# Replacements in a nanobody modelled against a YafQ family toxin

The starting design is a 125-residue nanobody that sits against the N-terminal strand and adjoining helices of a bacterial YafQ family toxin, part of a type II toxin-antitoxin system. The structures and binding effects described here may be plausible, but all are computed and none is measured.

Target sequence: MKSIRRSTQFKKDYKRIKKSCKNIAELRQVINKLANDEELEPKYRDHALVGNYSGCRECHIEPDWLLIYKNSITELALIRTGSHSELF

Starting nanobody: QVQLQESGGGLVQAGGSLRLSCAASGRTSIILDIGWFRKAPGKEREFVAAIDWDDGSTYYADSVKGRFAFSRDNAKNTVYLQMNSLKPEDTAVYYCVAAFLDDPESHDDSDYDYWGQGTQVTVSS

Predicted starting complex, target first:
Amino acid sequence: MKSIRRSTQFKKDYKRIKKSCKNIAELRQVINKLANDEELEPKYRDHALVGNYSGCRECHIEPDWLLIYKNSITELALIRTGSHSELF
Amino acid sequence: QVQLQESGGGLVQAGGSLRLSCAASGRTSIILDIGWFRKAPGKEREFVAAIDWDDGSTYYADSVKGRFAFSRDNAKNTVYLQMNSLKPEDTAVYYCVAAFLDDPESHDDSDYDYWGQGTQVTVSS
């Protein structure tokens, strides 16, 4: 299992999501799968990003709840989480 | 599969000091936050202190700010809580706690996935 790191902005995003009573257990499950290099189920719509998030990937915890991350050989970096409007 | 073992508790006079230790073993690369809660008889579990594993920022309950100091030894996967100027109100069982994914300032004990067995701290007047 690779190390997990959180960006400063991800920590702020997470505090916001936690206050909104979202299903945190689903986010934790997805992060655990990514940290173990497990393939995500198709419903998470995992894909590469371009533009401002070049080098990152995105998956959908819910249809309008995204996780933006970088997954390298040695670490999983959690970059942002939230709605499309919050992150773009 | 993270195991936490506390040590360093005991009996101390008011105004005295103790240093608690917590050794983490197992799959420690999944720990994002580690901290301390305490439970006094007749009270609910109370947040004491935590450290953000990413940047090393430390957080304290208002009741212990300025008296307690959190530190860590990354090489040994060990954290410490230096408790100074102890008061009878600090008497409690102290638990080392760890979370896979949470806010290090969280006061909600259900947000912590791993718990040690606890170490008793008793402060006599």
């Amino acid at each position: 299992m690779k190390s997990i790191r959180r960006s400063t902005q991800f920590k702020k995003d997470y505090k916001r999501i936690k206050k909104s009573c979202k299903n945190i257990a689903e986010l934790r499950q997805v992060i655990n799968k990514l940290a173990n290099d497990e393939e995500l189920e198709p419903k998470y719509r995992d894909h590469a990003l371009v533009g401002n998030y070049s080098g990152c990937r995105e998956c959908h915890i819910e249809p309008d709840w995204l996780l933006i991350y970088k997954n390298s050989i040695t670490e999983l970096a959690l970059i942002r989480t939230g709605s499309h409007s919050e992150l773009f | 599969q993270v195991q936490l073992q506390e040590s360093g508790g005991g009996l101390v006079q008011a105004g005295g000091s103790l240093r608690l230790s917590c050794a983490a073993s197992g799959r420690t690369s999944i720990i994002l936050d580690i901290g301390w809660f305490r439970k006094a008889p007749g009270k609910e579990r109370e947040f004491v202190a935590a450290i953000d594993w990413d940047d090393g920022s430390t957080y304290y309950a208002d009741s212990v700010k300025g008296r307690f100091a959190f530190s860590r030894d990354n090489a040994k996967n060990t954290v410490y809580l230096q408790m100074n100027s102890l008061k009878p109100e600090d008497t409690a069982v102290y638990y080392c706690v760890a979370a896979f994914l949470d806010d290090p300032e969280s006061h909600d004990d259900s947000d912590y996935d791993y718990w040690g067995q606890g170490t008793q701290v008793t402060v006599s007047s």

Residues are numbered sequentially along each chain, without an antibody numbering scheme, and belong to the nanobody unless assigned to the target.

CDR1 lies along the strand, with Ile30 against target Met1 and Leu32 against target Ile4 and Arg6. In CDR3, Phe100 rests on target Ile4, Arg28, Ile31 and Asn32, and Leu101 on target Phe10, Tyr14, Leu27, Arg28 and Ile31. Acidic residues from all three loops form salt bridges with target Arg6, Lys11, Lys15, Lys18 and Arg28. This design is the initial running best, on which each mutant is built and against which it is compared.

## Ser29→Arg + Leu32→Val + Asp55→Trp + Asp103→Ile

This mutant ranks lower and is set aside. In the starting design, Ser29 grazes the target's N-terminus, Leu32 lies on the strand, Asp55 pairs with target Lys11 and Asp103 rests against target Lys15. Removing two acids and adding an arginine may suit this basic surface poorly, but the mutant has no reliable pose in which to check.

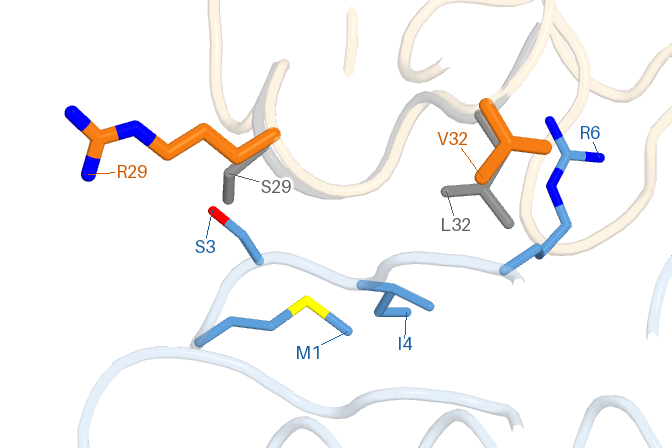
Ser29→Arg and Leu32→Val laid onto the earlier pose near target Met1, Ser3, Ile4 and Arg6, with old side chains gray, new ones orange and target residues blue. In every panel, a dashed line is a polar contact in that particular model; only those that persist from model to model count as bonds in the text.

## Ile30→Ser + Leu32→Ala + Asp102→Thr + Tyr114→Trp

Predicted binding is improved, and all four replacements enter the running best. The pose shifts: residue 30 trades its contact with target Met1 for hydrogen bonds to target Ile4 and Arg6, while Trp114, unlike the tyrosine, settles against that methionine. Ala32 keeps only the packing on target Arg6, and Ile31 gains a backbone hydrogen bond to it.

Thr102 gives up the aspartate's links to target Arg6 and Lys18 and bonds through its backbone to target Tyr14. Asp33 and Asp52 lose their salt bridges. Smaller CDR1 side chains may let the loop fit the strand better, although no replacement can be credited alone.

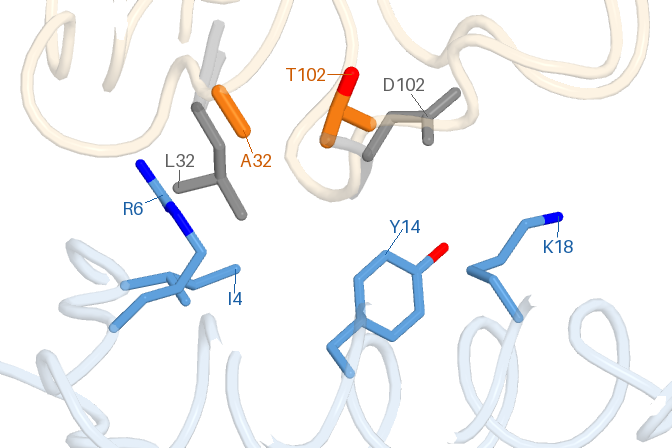
Asp102→Thr and Leu32→Ala with target Ile4, Arg6, Tyr14 and Lys18.

## Ser30→Ile + Leu101→Ala + Asp113→Ala

The predicted effect is negative, and the model cannot place the mutant with confidence. The replacements remove a serine bonded to the strand, most of the side chain that fills the target's hydrophobic patch, and a salt bridge to target Arg28. Any of these losses could contribute.

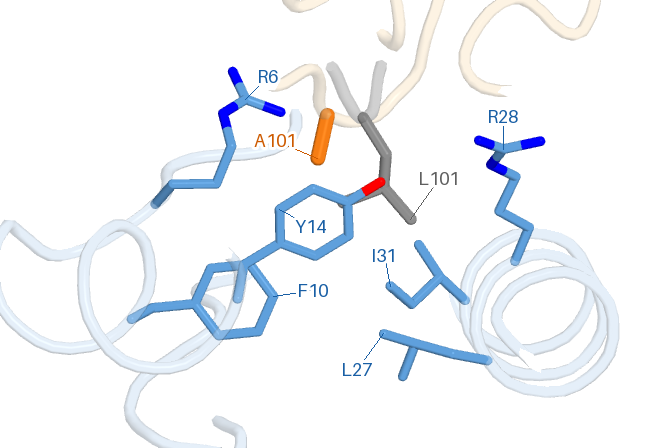
Leu101→Ala with target Arg6, Phe10, Tyr14, Leu27, Arg28 and Ile31.

## Arg27→Ala + Ile31→Ser + Asp111→Pro

This combination is a poorer predicted binder. Arg27 bonds to the backbone of target Met1 and lies along target Lys2 and Ser3, whereas alanine only brushes that serine. Residue 31 switches its hydrogen bond from target Arg6 to target Ile4, Ser30 loses its bonds to the strand, and Pro111 lacks the aspartate's backbone bond to target Arg28. A looser hold on the strand is one plausible cause.

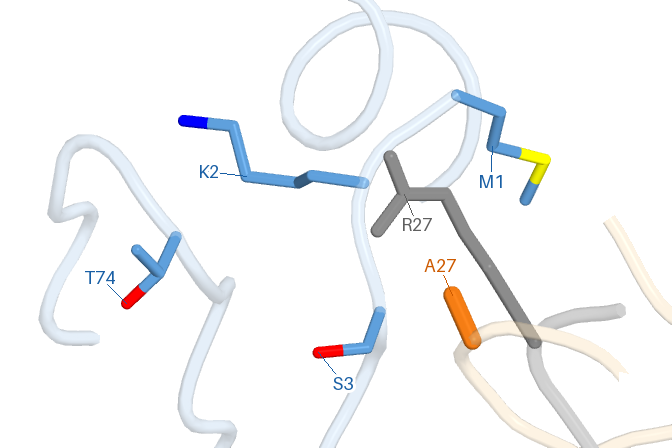
Arg27→Ala with target Met1, Lys2, Ser3 and Thr74.

## Arg27→Leu + Phe100→Tyr + Asp103→Lys + Asp113→Tyr

Predicted binding is sharply reduced, and no dependable pose emerges. Tyr100 adds a hydroxyl to a ring that lies against target Ile4 and Ile31, while Leu27 and Tyr113 cannot reproduce the polar side-chain contacts of the residues they replace. Asp103 has no stable partner, but lysine there brings positive charge toward a basic target.

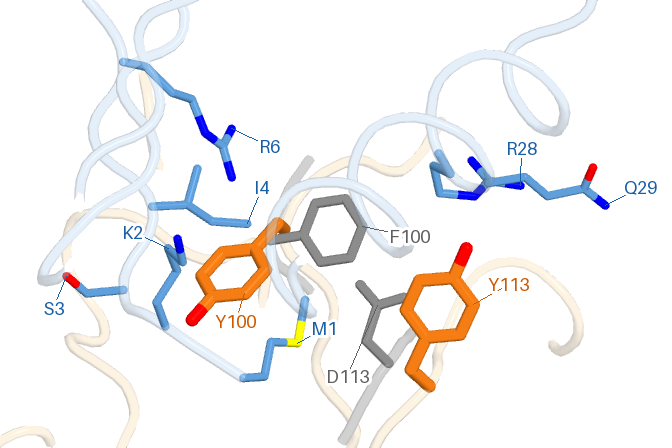
Phe100→Tyr and Asp113→Tyr with target Met1, Lys2, Ser3, Ile4, Arg6, Arg28 and Gln29.

## Ile31→Leu + Leu101→Glu + Asp103→Glu + Ser110→Asn

The mutant ranks far lower, with its placement uncertain. In the running best, Ile31 bonds to the target through its backbone, and Asp103 and Ser110 make little contact. Glu101 is therefore the likeliest cause, since a carboxylate would be costly to bury against target Phe10, Leu27 and Ile31.

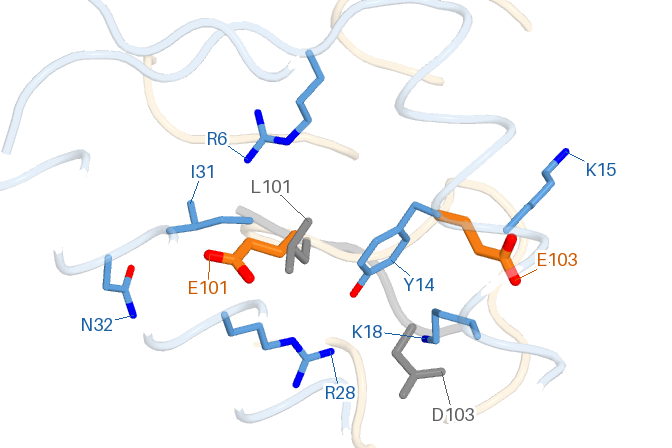
Leu101→Glu and Asp103→Glu with target Arg6, Tyr14, Lys15, Lys18, Arg28, Ile31 and Asn32.

## Asp103→Tyr

On its own, this replacement has a negative predicted effect. Tyrosine reaches target Tyr14 and Lys15 where aspartate had no steady contact, and the pose shifts. Asp52 and Asp111 gain salt bridges to target Lys11 and Lys18, respectively, but Ser30 loses its bonds to the strand and Asp54 its packing on target Lys11. The added contacts apparently do not repay the displacement.

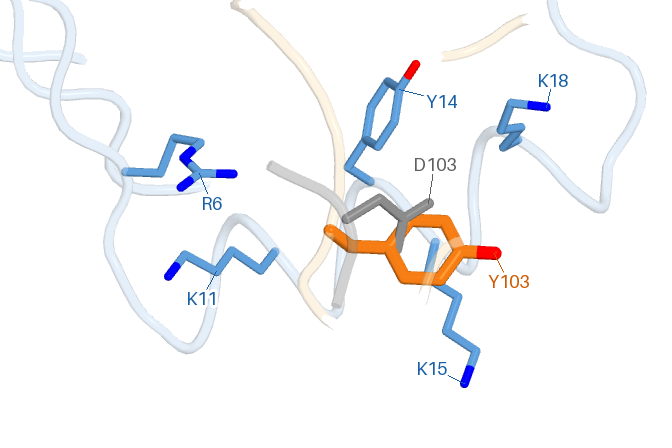
Asp103→Tyr, with the old binder laid onto the new pose, beside target Arg6, Lys11, Tyr14, Lys15 and Lys18.

## Arg27→Thr + Phe100→Ala + Leu101→Phe + Thr102→Met

The result is a much poorer predicted binder with no trustworthy pose. Alanine removes the ring spanning target Ile4 and Ile31, and phenylalanine next door may not fit the space that leucine occupies. The contacts of Arg27 with the strand and of Thr102 with target Tyr14 are also at stake, so the cause is not isolated.

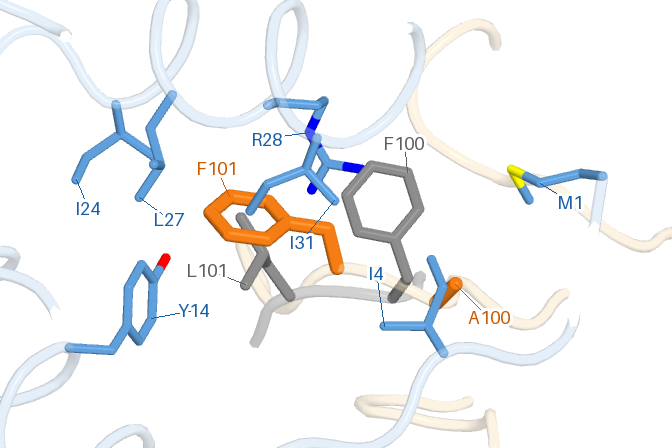
Leu101→Phe and Phe100→Ala with target Met1, Ile4, Tyr14, Ile24, Leu27, Arg28 and Ile31.

## Asp111→Ala

This mutant ranks far higher and becomes the running best. Both aspartate and alanine bond to target Arg28 through the backbone, so that contact needs no carboxylate. Thr102 gains packing on target Tyr14, while Ser30 loses its backbone bond to target Arg6. Removing a charge that forms no salt bridge may help CDR3 settle, but these modest changes do not explain so large a gain.

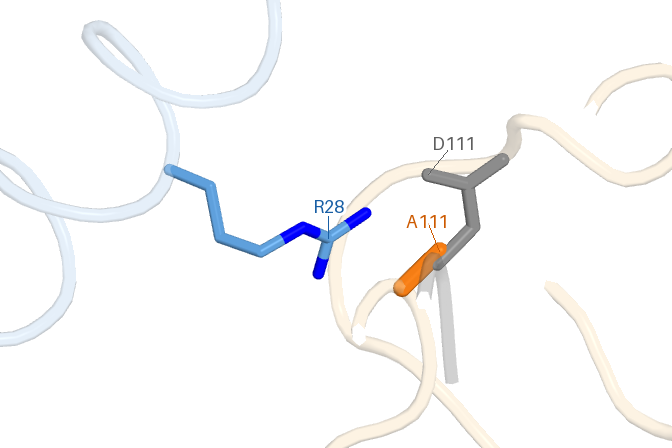
Asp111→Ala with target Arg28.

## Arg27→Tyr + Asp52→Met + Leu101→Asp

The predicted effect is strongly negative, and the binder's position is unresolved. Arg27 packs against target Ser3 in the running best, and Asp52 only skims target Lys15. Suspicion falls mainly on Asp101, which offers a short, charged side chain to the hydrophobic patch.

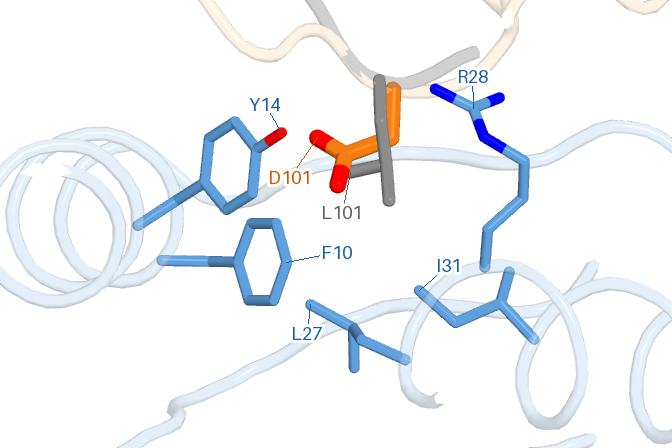
Leu101→Asp laid onto the earlier pose beside target Phe10, Tyr14, Leu27, Arg28 and Ile31.

## Arg27→Ser + Ile34→Met + Asp113→Asn

Together these give a better predicted binder, and all three are carried forward. Ser27 keeps the contact with target Ser3, and residue 34 has no steady target contact in either form. Residue 113 loses its salt bridge to target Arg28, but Asp103 takes over that pairing. Ser30 gains packing on target Ile4, and Ala111 loses its backbone bond to target Arg28. The rearrangement may account for the gain, though the individual contributions are unknown.

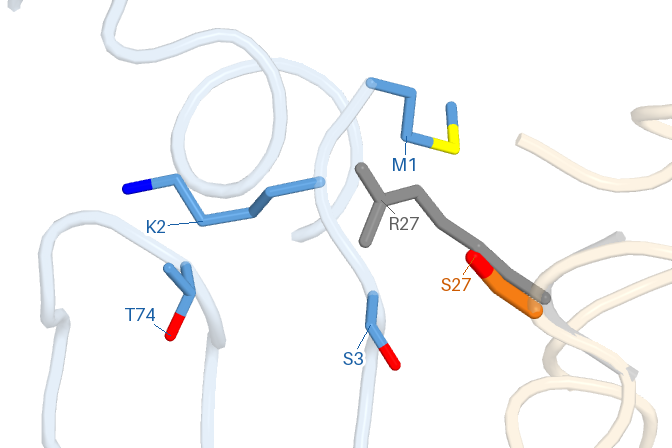
Arg27→Ser with target Met1, Lys2, Ser3 and Thr74.

## Ala32→Gly + Phe100→Trp + Asp103→Asn + Trp114→Ile

Predicted binding is greatly reduced. Trp100 hydrogen-bonds to target Asn32 and still touches target Met1 and Ile4, but loses phenylalanine's packing on target Arg28 and Ile31. Asn103 gives up the salt bridge, Gly32 hardly reaches target Arg6, and Ile114 leaves target Met1. Ser27 also loses its contact. A new bond from Gln1 to the backbone of target Met1 seems small compensation.

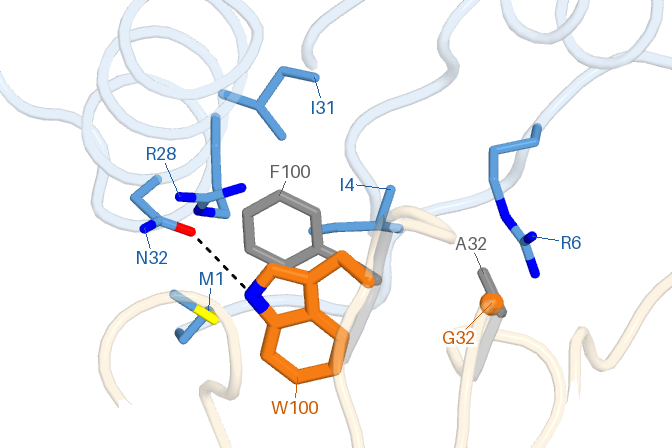
Phe100→Trp and Ala32→Gly with target Met1, Ile4, Arg6, Arg28, Ile31 and Asn32.

## Phe100→Tyr + Leu101→Gly + Ala111→Thr

This mutant ranks far below the running best and cannot be positioned reliably. Ala111 is only marginally in contact with target Arg28, whereas the other two positions form the hydrophobic centre of the interface. Glycine would leave the leucine's site empty and loosen the loop, and the tyrosine hydroxyl may add to the cost.

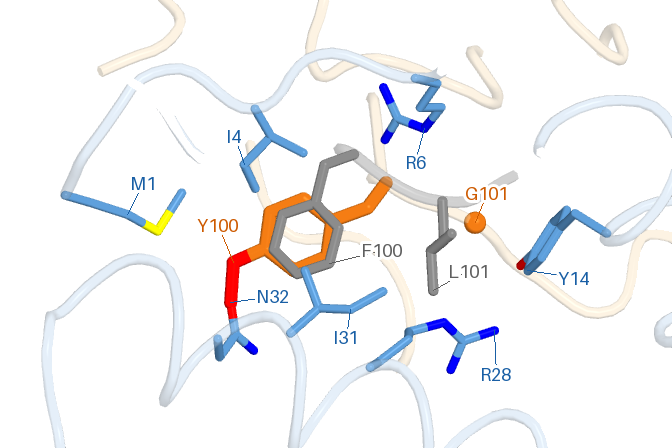
Phe100→Tyr and Leu101→Gly with target Met1, Ile4, Arg6, Tyr14, Arg28, Ile31 and Asn32.

## Ser30→Asn

The predicted effect of this single replacement is large and negative. Asparagine keeps both the hydrogen bond and the packing with target Ile4, so the local contacts do not explain it. Elsewhere, Ser27 loses target Ser3 and Thr102 loses a backbone bond to target Lys18, suggesting that the larger side chain disturbs how the nanobody sits.

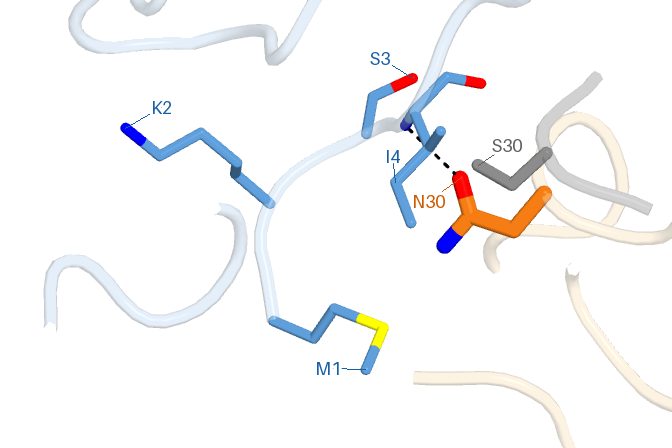
Ser30→Asn with target Met1, Lys2, Ser3 and Ile4.

## Ser27→Tyr

Predicted binding is essentially unchanged, and serine stays. Tyrosine extends the contact from target Ser3 to target Lys2. This edge of the interface appears to have room for a large side chain without rewarding it.

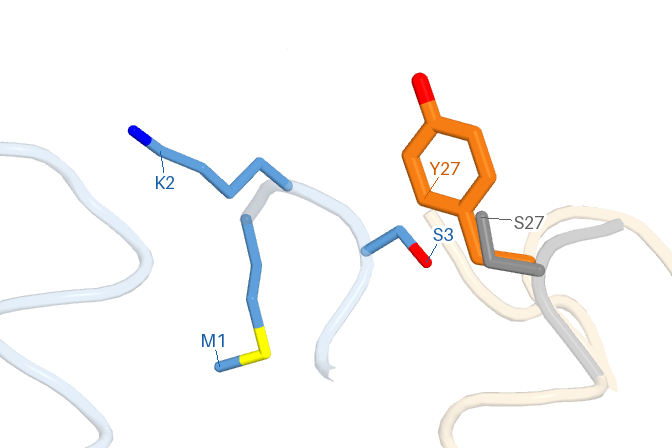
Ser27→Tyr with target Met1, Lys2 and Ser3.

## Ala32→Arg + Asp55→Phe + Phe100→Pro + Leu101→Arg

The mutant is a far poorer predicted binder, for which no convincing pose is found. Arg32 would face target Arg6, and Phe55 cannot keep the aspartate's salt bridge to target Lys15. Proline and arginine also displace both central hydrophobic side chains. Charge repulsion and lost packing could each contribute.

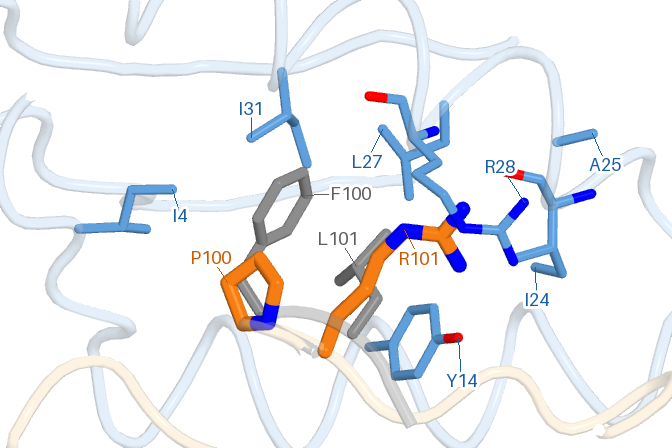
Leu101→Arg and Phe100→Pro laid onto the earlier pose beside target Ile4, Tyr14, Ile24, Ala25, Leu27, Arg28 and Ile31.

## Ser110→Ile

This replacement ranks about level with the running best and is not retained. Either side chain makes only glancing contact with target Arg28, so the added hydrophobic surface probably has little to pack against. Asp52 gains a salt bridge to target Lys15 without evident benefit.

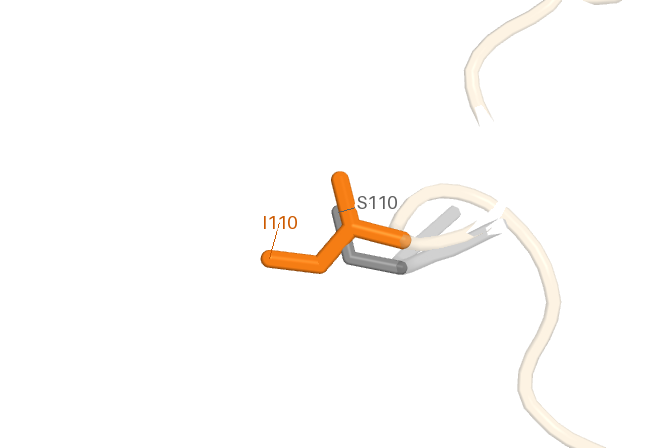
Ser110→Ile, with no target residue close enough to be drawn.

## The resulting design

The best design overall carries Arg27→Ser + Ile30→Ser + Leu32→Ala + Ile34→Met + Asp102→Thr + Asp111→Ala + Asp113→Asn + Tyr114→Trp. It is a far better predicted binder than the starting design, and its interface is modelled with confidence.

Final nanobody: QVQLQESGGGLVQAGGSLRLSCAASGSTSSIADMGWFRKAPGKEREFVAAIDWDDGSTYYADSVKGRFAFSRDNAKNTVYLQMNSLKPEDTAVYYCVAAFLTDPESHDDSAYNWWGQGTQVTVSS

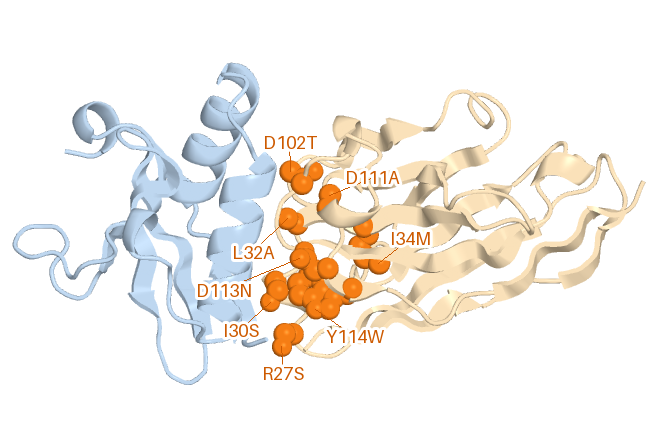
The whole final complex, with the target pale blue, the binder pale orange and side chains that differ from the start as orange spheres.

## What the predictions favor for this target

The predictions favor a hydrophobic centre, with Phe100 across target Met1, Ile4, Arg28, Ile31 and Asn32, and Leu101 against target Phe10, Tyr14, Leu27, Arg28 and Ile31. Every mutant altering either position ranks lower, although each also carries other replacements. Beside this centre, Thr102 packs on target Tyr14 and Trp114 on target Met1.

Along the strand, the favored design has small side chains at positions 30 and 32 and a backbone hydrogen bond from Ile31 to target Arg6. Serine at 30 is strongly preferred to asparagine, while positions 27 and 110 tolerate the larger residues tested singly.

Acids appear most useful where they have a partner: Asp54 with target Arg6 and Lys11, Asp55 with target Lys15, Asp103 with target Arg28, and Glu105 with target Lys18. More negative charge is not always better, as alanine at 111 far outranks aspartate. The predictions argue against charging, shrinking or enlarging the central pair, bringing positive charge toward the basic rim, and adding bulk at 30 or 103 that unsettles the hold on the strand.